Interviewer: The target is a minor capsid protein from Eubacteriales, and the binder is a nanobody.

Target sequence: MDKGKEPLDKNWKSSTIKYDTQLFAENQIEFMKEIGISINFSNISDDDYVAIEEKVSEYLQKKGFNEDYSPNEDGKMCESILDML

Starting nanobody: QVQLQESGGGLVQAGGSLRLSCAASGRTIRLVTMGWFRQAPGKEREFVATVNLYLDVPVYADFVKGRFTLSRDNAKNMVYLQMNSLKPEDTAVYYCGARRSILGGNSPSDFDYWGQGTQVTVSS

The predicted pose of the binder on its target:
């Protein structure tokens, strides 16, 4: 939980998603699927969290930085996912 | 969370060498950058050397001029600073710092975790 809208406040409204998938946004889930994470995002187990952390960290290392070592958009996506863990 | 523990400080004559170590413990998987800062009396903490833990690419402050080498062991949990050709102006408390975000520079305000510091004193 989250910044989506907390004290921001009043905008803490009810979420429309009621499962563990509310931990991850839709674009995060799509990204994880694209990089080869195959799990049930509606019911994420402890082993699944370990797999997410490992694969996303690996992808960040291999593909998350530009040639000048600055982070690229895939890197920022990886970080956003890792921050939820 | 994350704890950082420095070691290796001490008193050395100008021209001498010291090797600083920093051990990270706790939930270290999310650390992106680790490195060294220093603070002399009456001055602000300043960047010395950092390394991106994913890329193993070190960055050094200009005043280092090849005298210091940052390295780390096989895990993301330890970094070292080999300091050679030490000068009296290198006298300071050296702090290990760590950052969780790939978005940030080498300013002290970009870093999330700090050790307690280790004193380095270089006598003339």
């Amino acid at each position: 939980m989250d910044k989506g809208k907390e004290p921001l406040d009043k905008n803490w409204k009810s979420s429309t998603i009621k499962y563990d998938t509310q931990l991850f946004a839709e674009n995060q889930i799509e990204f994880m699927k694209e990089i080869g994470i195959s799990i049930n995002f509606s019911n994420i187990s402890d082993d699944d969290y370990v797999a997410i952390e490992e694969k996303v960290s690996e992808y960040l290392q291999k593909k998350g930085f530009n040639e000048d070592y600055s982070p690229n958009e895939d890197g920022k996506m990886c970080e956003s996912i890792l921050d939820m863990l | 969370q994350v704890q950082l523990q420095e070691s290796g400080g001490g008193l050395v004559q100008a021209g001498g060498s010291l090797r600083l170590s920093c051990a990270a413990s706790g939930r270290t998987i999310r650390l992106v950058t680790m490195g060294w800062f220093r603070q002399a009396p009456g001055k602000e903490r300043e960047f010395v050397a950092t390394v991106n833990l994913y890329l193993d690419v070190p960055v050094y402050a200009d005043f280092v001029k090849g005298r210091f080498t940052l390295s780390r062991d096989n895990a993301k949990n330890m970094v070292y600073l080999q300091m050679n050709s030490l000068k009296p102006e290198d006298t300071a408390v050296y702090y290990c710092g760590a950052r969780r975000s790939i978005l940030g520079g080498n300013s002290p305000s970009d870093f999330d975790y700090w050790g307690q510091g280790t004193q380095v004193t270089v006598s003339s």

Where do they meet?

Designer: At a helical surface and adjoining loop. The target offers a hydrophobic patch around L60, F65, Y69 and P71, along with acidic E53, E79 and D83. Numbering runs sequentially along each chain, without an antibody scheme. Every structure and outcome here comes from computation, not measurement.

Interviewer: What do I to L at position 29, Y to R at 54 and V to T at 57 do to the complex's strength?

Designer: They are predicted to weaken it. Originally, binder I29 rests against target E53, Y54 against target L60, Q61 and F65, and V57 against target Y69. The variant cannot be placed reliably. Charge on the hydrophobic patch is a plausible cause, but no swap is isolated.

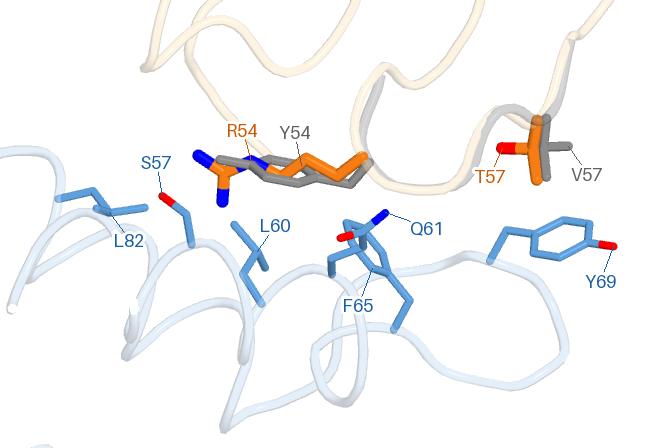
Y to R at position 54 and V to T at 57, overlaid on the earlier pose near target L60, F65 and Y69, with old side chains gray, new ones orange and target residues blue. These views use one predicted model apiece and draw its polar contacts as dashes; some don't hold up in repeat predictions, and the text doesn't count them.

Interviewer: Would R to K at position 30 be a step backward?

Designer: More like standing still, by prediction. In CDR1, the first binding loop, R30 forms a salt bridge with target D83. Lysine loses it and only grazes target E53, L82 and L85, so that particular bridge seems dispensable. The running best keeps arginine.

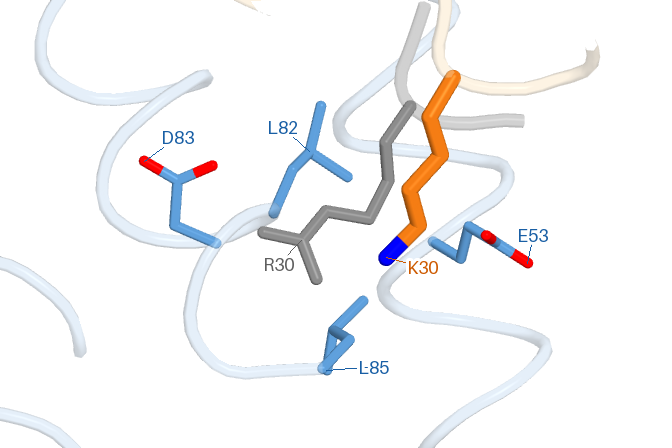
R to K at position 30, with target E53, L82, D83 and L85.

Interviewer: Which direction does binding move with R to S at position 30?

Designer: Downward, in the model. The bridge to target D83 gives way to an uncertain pose. Since lysine is tolerated and serine isn't, length, positive charge or both probably matter here.

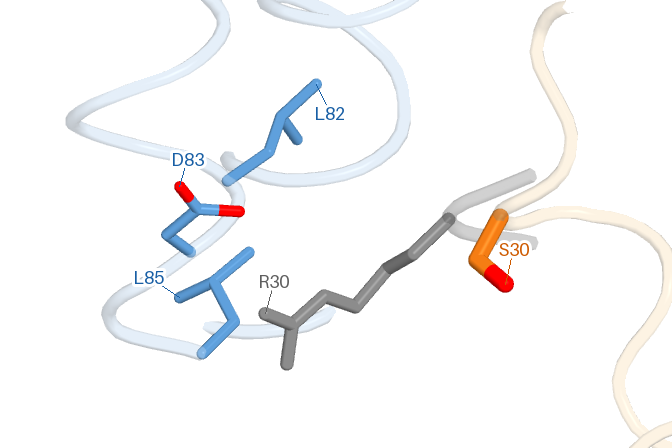
R to S at position 30, with target L82, D83 and L85.

Interviewer: Is a variant with L to Y at both positions 55 and 103 a weaker or stronger partner?

Designer: Weaker, the prediction suggests. Binder L55 in CDR2 lies against target F65 and Y69, and L103 in CDR3 against target K76. With the tyrosines, no dependable arrangement emerges. Either ring might be too bulky.

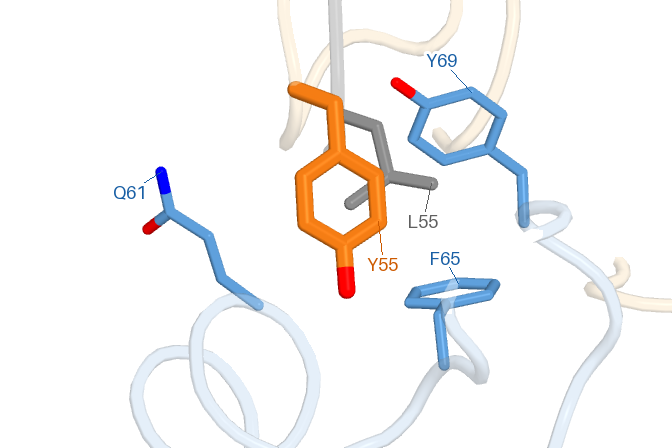
L to Y at position 55, with target Q61, F65 and Y69.

Interviewer: What do L to I at position 55 and P to T at 58 do to the complex?

Designer: They strengthen it, by prediction, and this becomes the running best. Isoleucine meets target F65 and Y69 as leucine does, while neither residue at binder position 58 makes lasting contact. The contacts don't explain the gain.

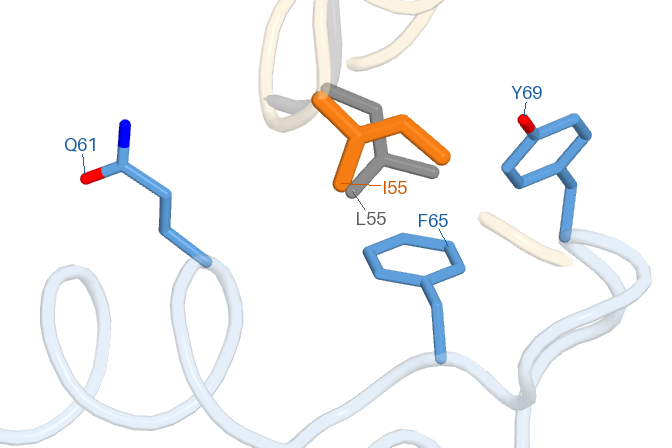
L to I at position 55, with target Q61, F65 and Y69.

Interviewer: Would R to S at position 30 with Y to R at 54 set the binder back?

Designer: Yes, predicted binding worsens sharply. In the running best, R30 holds target L82 and D83, while Y54 covers target S57, L60, Q61 and F65. The variant has no convincing placement. Serine already hurts alone, and arginine at 54 may compound that.

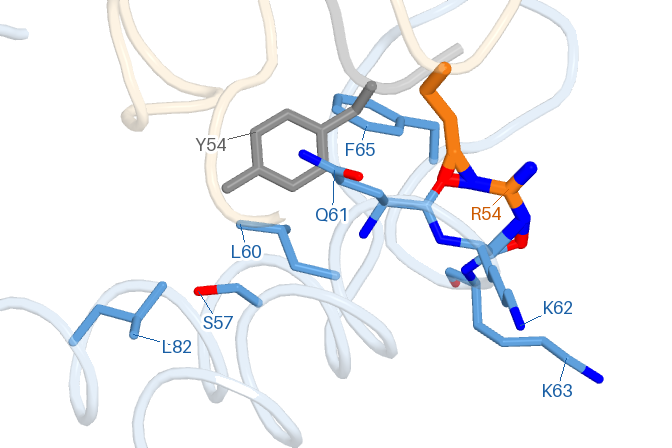
Y to R at position 54, with target S57, L60, Q61 and F65.

Interviewer: Where does binding go with I to S at position 29, I to L at 55 and I to V at 102?

Designer: Downward, as computed. Serine loses a faint touch on target E53, and leucine keeps target F65 and Y69. The smaller valine retains the backbone hydrogen bond to target E79 but stops reaching G75 and K76. That lost packing may contribute.

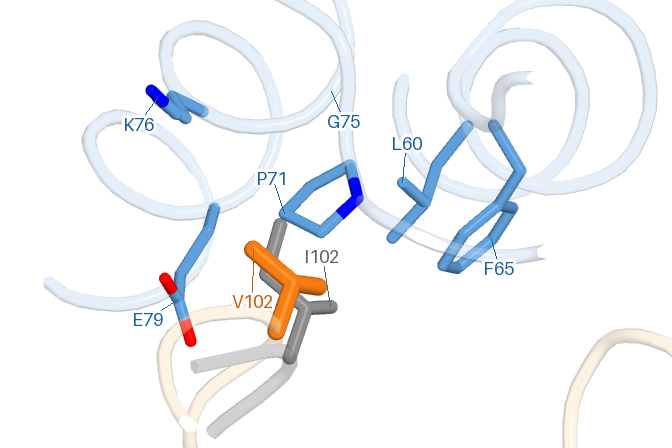
I to V at position 102, with target L60, F65, P71, G75, K76 and E79.

Interviewer: Do R to V at position 30, Y to R at 54 and S to N at 101 make a weaker or stronger partner?

Designer: Much weaker, in the model, with no trustworthy pose. They replace the binder residues that bridge to target D83, cover the L60 patch and hydrogen-bond to E79, so blame can't be divided.

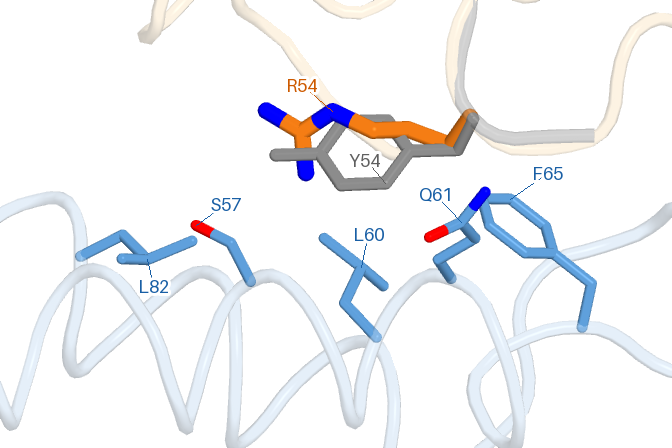
Y to R at position 54, overlaid on the earlier pose near target L60, Q61 and F65.

Interviewer: What does I to L at position 55 alone do to the complex?

Designer: It weakens it, by prediction. Both side chains meet target F65 and Y69, but binder T58 stays put, so this isolates isoleucine's advantage. Branching closer to the backbone may fit those rings better.

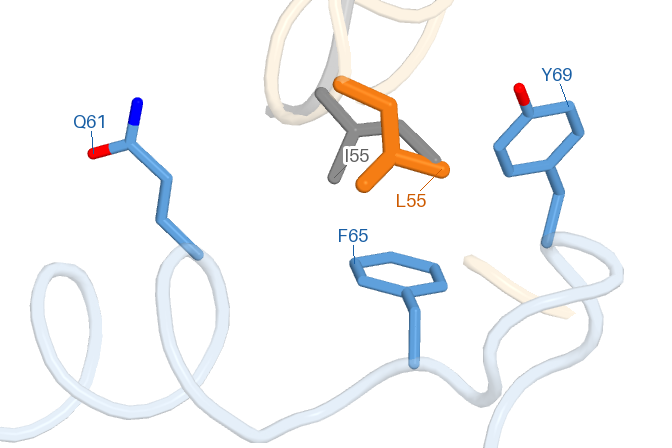
I to L at position 55, with target Q61, F65 and Y69.

Interviewer: Would Y to N at position 54 with I to S at 55 be a step backward?

Designer: Yes, a large one for predicted binding. The original pair covers the target's patch from L60 to Y69, whereas the variant's placement is unresolved. Small polar side chains probably leave that greasy surface poorly covered.

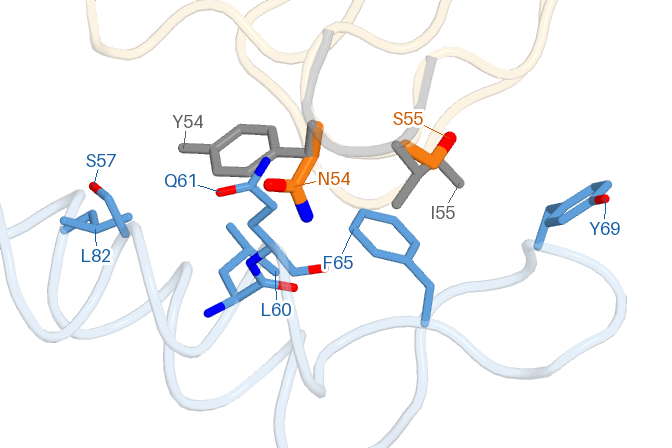
Y to N at position 54 and I to S at 55, overlaid on the earlier pose near target L60, F65 and Y69.

Interviewer: Which way does binding move with V to N at position 32, R to H at 100 and S to A at 101?

Designer: Steeply downward, in the model. Binder V32 and R100 skim target E79, and S101 hydrogen-bonds to it. The variant finds no clear pose. Losing a hydroxyl and a positive charge beside that acid could be costly, though neither is isolated.

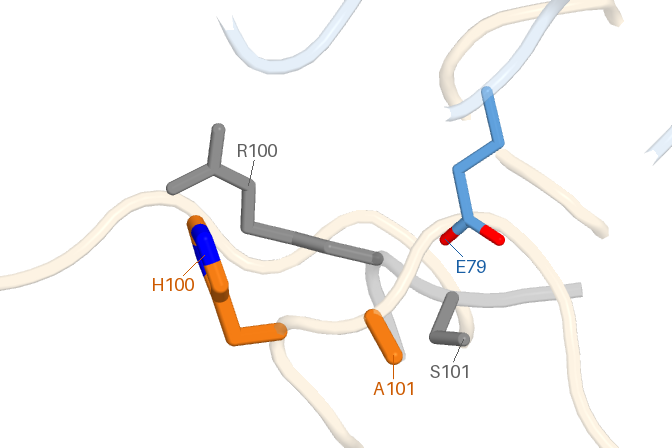
R to H at position 100 and S to A at 101, with target E79.

Interviewer: Is the variant with R to Y at position 30, N to S at 52 and Y to F at 54 weaker or stronger?

Designer: Far weaker, by prediction, and its position is uncertain. Binder N52 only brushes target F65, and phenylalanine preserves the ring used on that patch. Losing the charge facing target D83 is a reasonable suspect, but unproven.

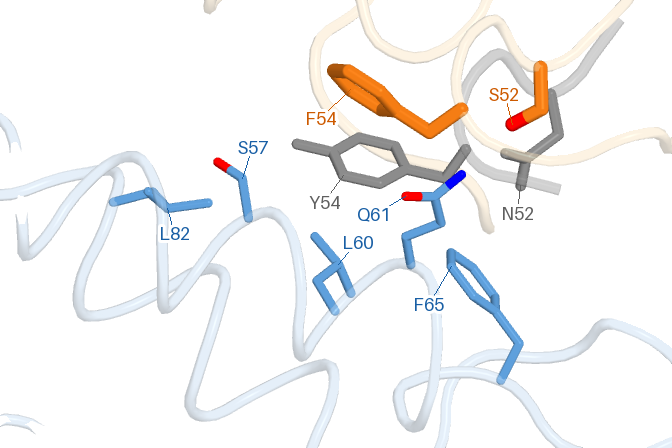
Y to F at position 54 and N to S at 52, overlaid on the earlier pose near target L60, Q61 and F65.

Interviewer: What do I to H at position 29, Y to M at 54 and V to Q at 57 do to binding strength?

Designer: Nothing notable is predicted, so the running best stands. Histidine still grazes target E53, and glutamine still meets target Y69. Methionine loses target S57 but keeps L60, F65 and Q61, including the backbone hydrogen bond. Apparently, a hydrophobic chain can replace the ring in this combination.

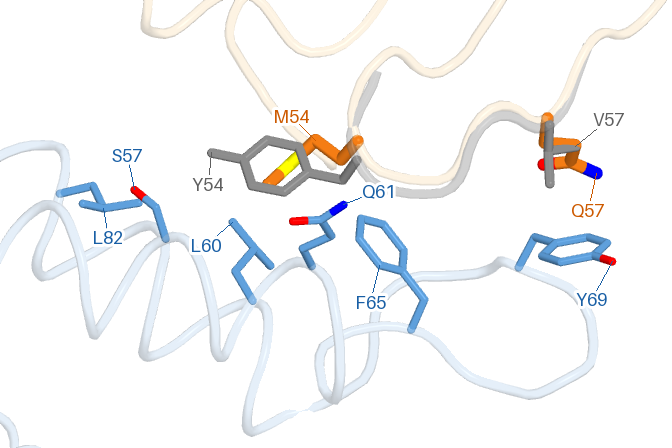
Y to M at position 54 and V to Q at 57, with target L60, Q61, F65 and Y69.

Interviewer: Would R to N at position 100, I to D at 102 and L to Y at 103 lose ground?

Designer: Yes, computed binding falls greatly, leaving no reliable pose. Binder R100 skims target E79 and L103 meets target K76, while I102 nestles among target L60, F65, P71 and E79. Aspartate there would bring charge into hydrophobic surroundings beside another acid, a likely penalty, though the other swaps may contribute.

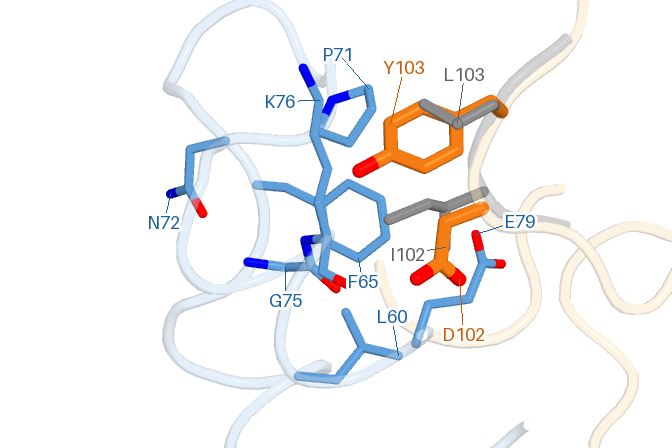
I to D at position 102 and L to Y at 103, overlaid on the earlier pose near target F65, P71, K76 and E79.

Interviewer: Which direction does binding take with I to R at position 29, T to I at 58 and R to Q at 100?

Designer: Upward, by prediction, and all three enter the running best. Arginine turns a glancing contact with target E53 into a salt bridge. Binder position 58 still lacks steady contact, and 100 still skims target E79. The bridge is the likeliest explanation, but isn't tested alone.

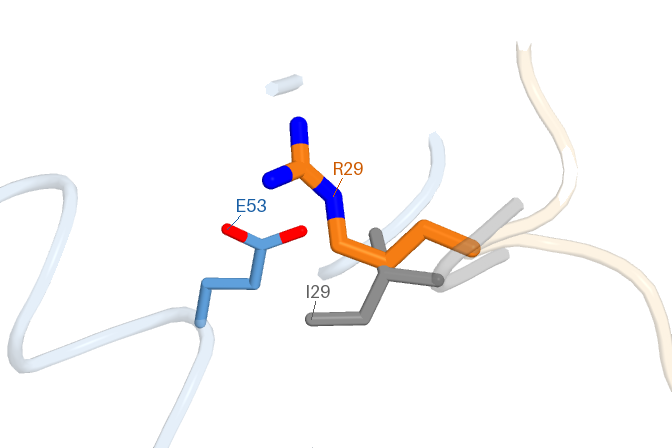
I to R at position 29, with target E53.

Interviewer: Does V to A at position 32 make a weaker or stronger partner?

Designer: Stronger, it appears from the model, so alanine carries forward. It gives up valine's faint touch on target E79. Elsewhere, binder N52 gains packing against target F65 and binder L103 against target P71, while Y54 loses target S57 and I102 loses target K76. A smaller side chain may let the loops settle differently.

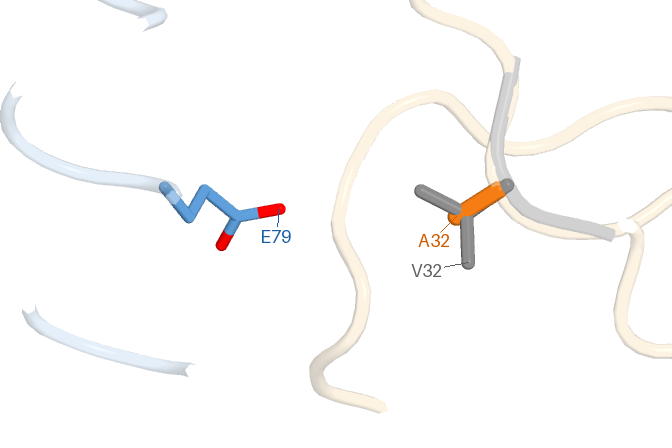
V to A at position 32, with target E79.

Interviewer: What do R to Y at position 27, R to H at 29 and L to Y at 103 do to the complex?

Designer: They are expected to weaken it. Binder position 27 has no lasting contact either way. Histidine reduces the salt bridge with target E53 to a hydrogen bond, and Y103 trades target P71 for E79 while keeping K76. Either change could explain the decline.

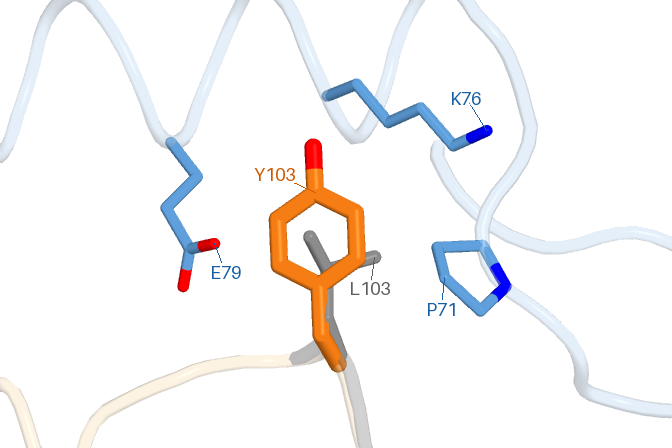
L to Y at position 103, with target P71, K76 and E79.

Interviewer: Which design is best overall?

Designer: The one carrying I to R at position 29, V to A at 32, L to I at 55, P to I at 58 and R to Q at 100. Its predicted binding is far better than the starting design's, with moderate confidence in the interface.

Its sequence: QVQLQESGGGLVQAGGSLRLSCAASGRTRRLATMGWFRQAPGKEREFVATVNLYIDVIVYADFVKGRFTLSRDNAKNMVYLQMNSLKPEDTAVYYCGARQSILGGNSPSDFDYWGQGTQVTVSS

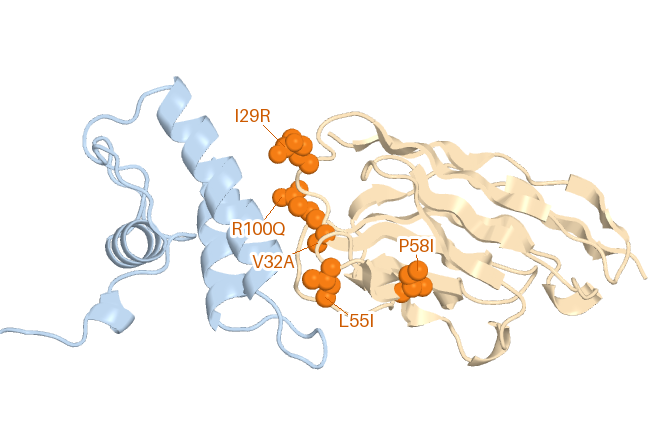
The final complex, with the target pale blue, the binder pale orange and side chains differing from the start as orange spheres.

Interviewer: What does this target want from a binder?

Designer: The predictions favor hydrophobic cover with positive charge alongside. On the binder, that means tyrosine, or possibly methionine, at 54, isoleucine over leucine at 55, and isoleucine at 102, together covering target L60, F65, Y69 and P71. Binder N52, V57 and L103 add packing, and small alanine suits 32.

For the acids, they favor arginine at binder position 29 facing target E53, a long positive side chain at 30 near target D83, and serine at 101 bonding to target E79. They disfavor serine at 30. Also avoid arginine at 54, small polar residues at 54 and 55, aspartate at 102 and tyrosine at 103, although those warnings, like the preferences at 29, 54, 101 and 102, rest on swaps made in combination.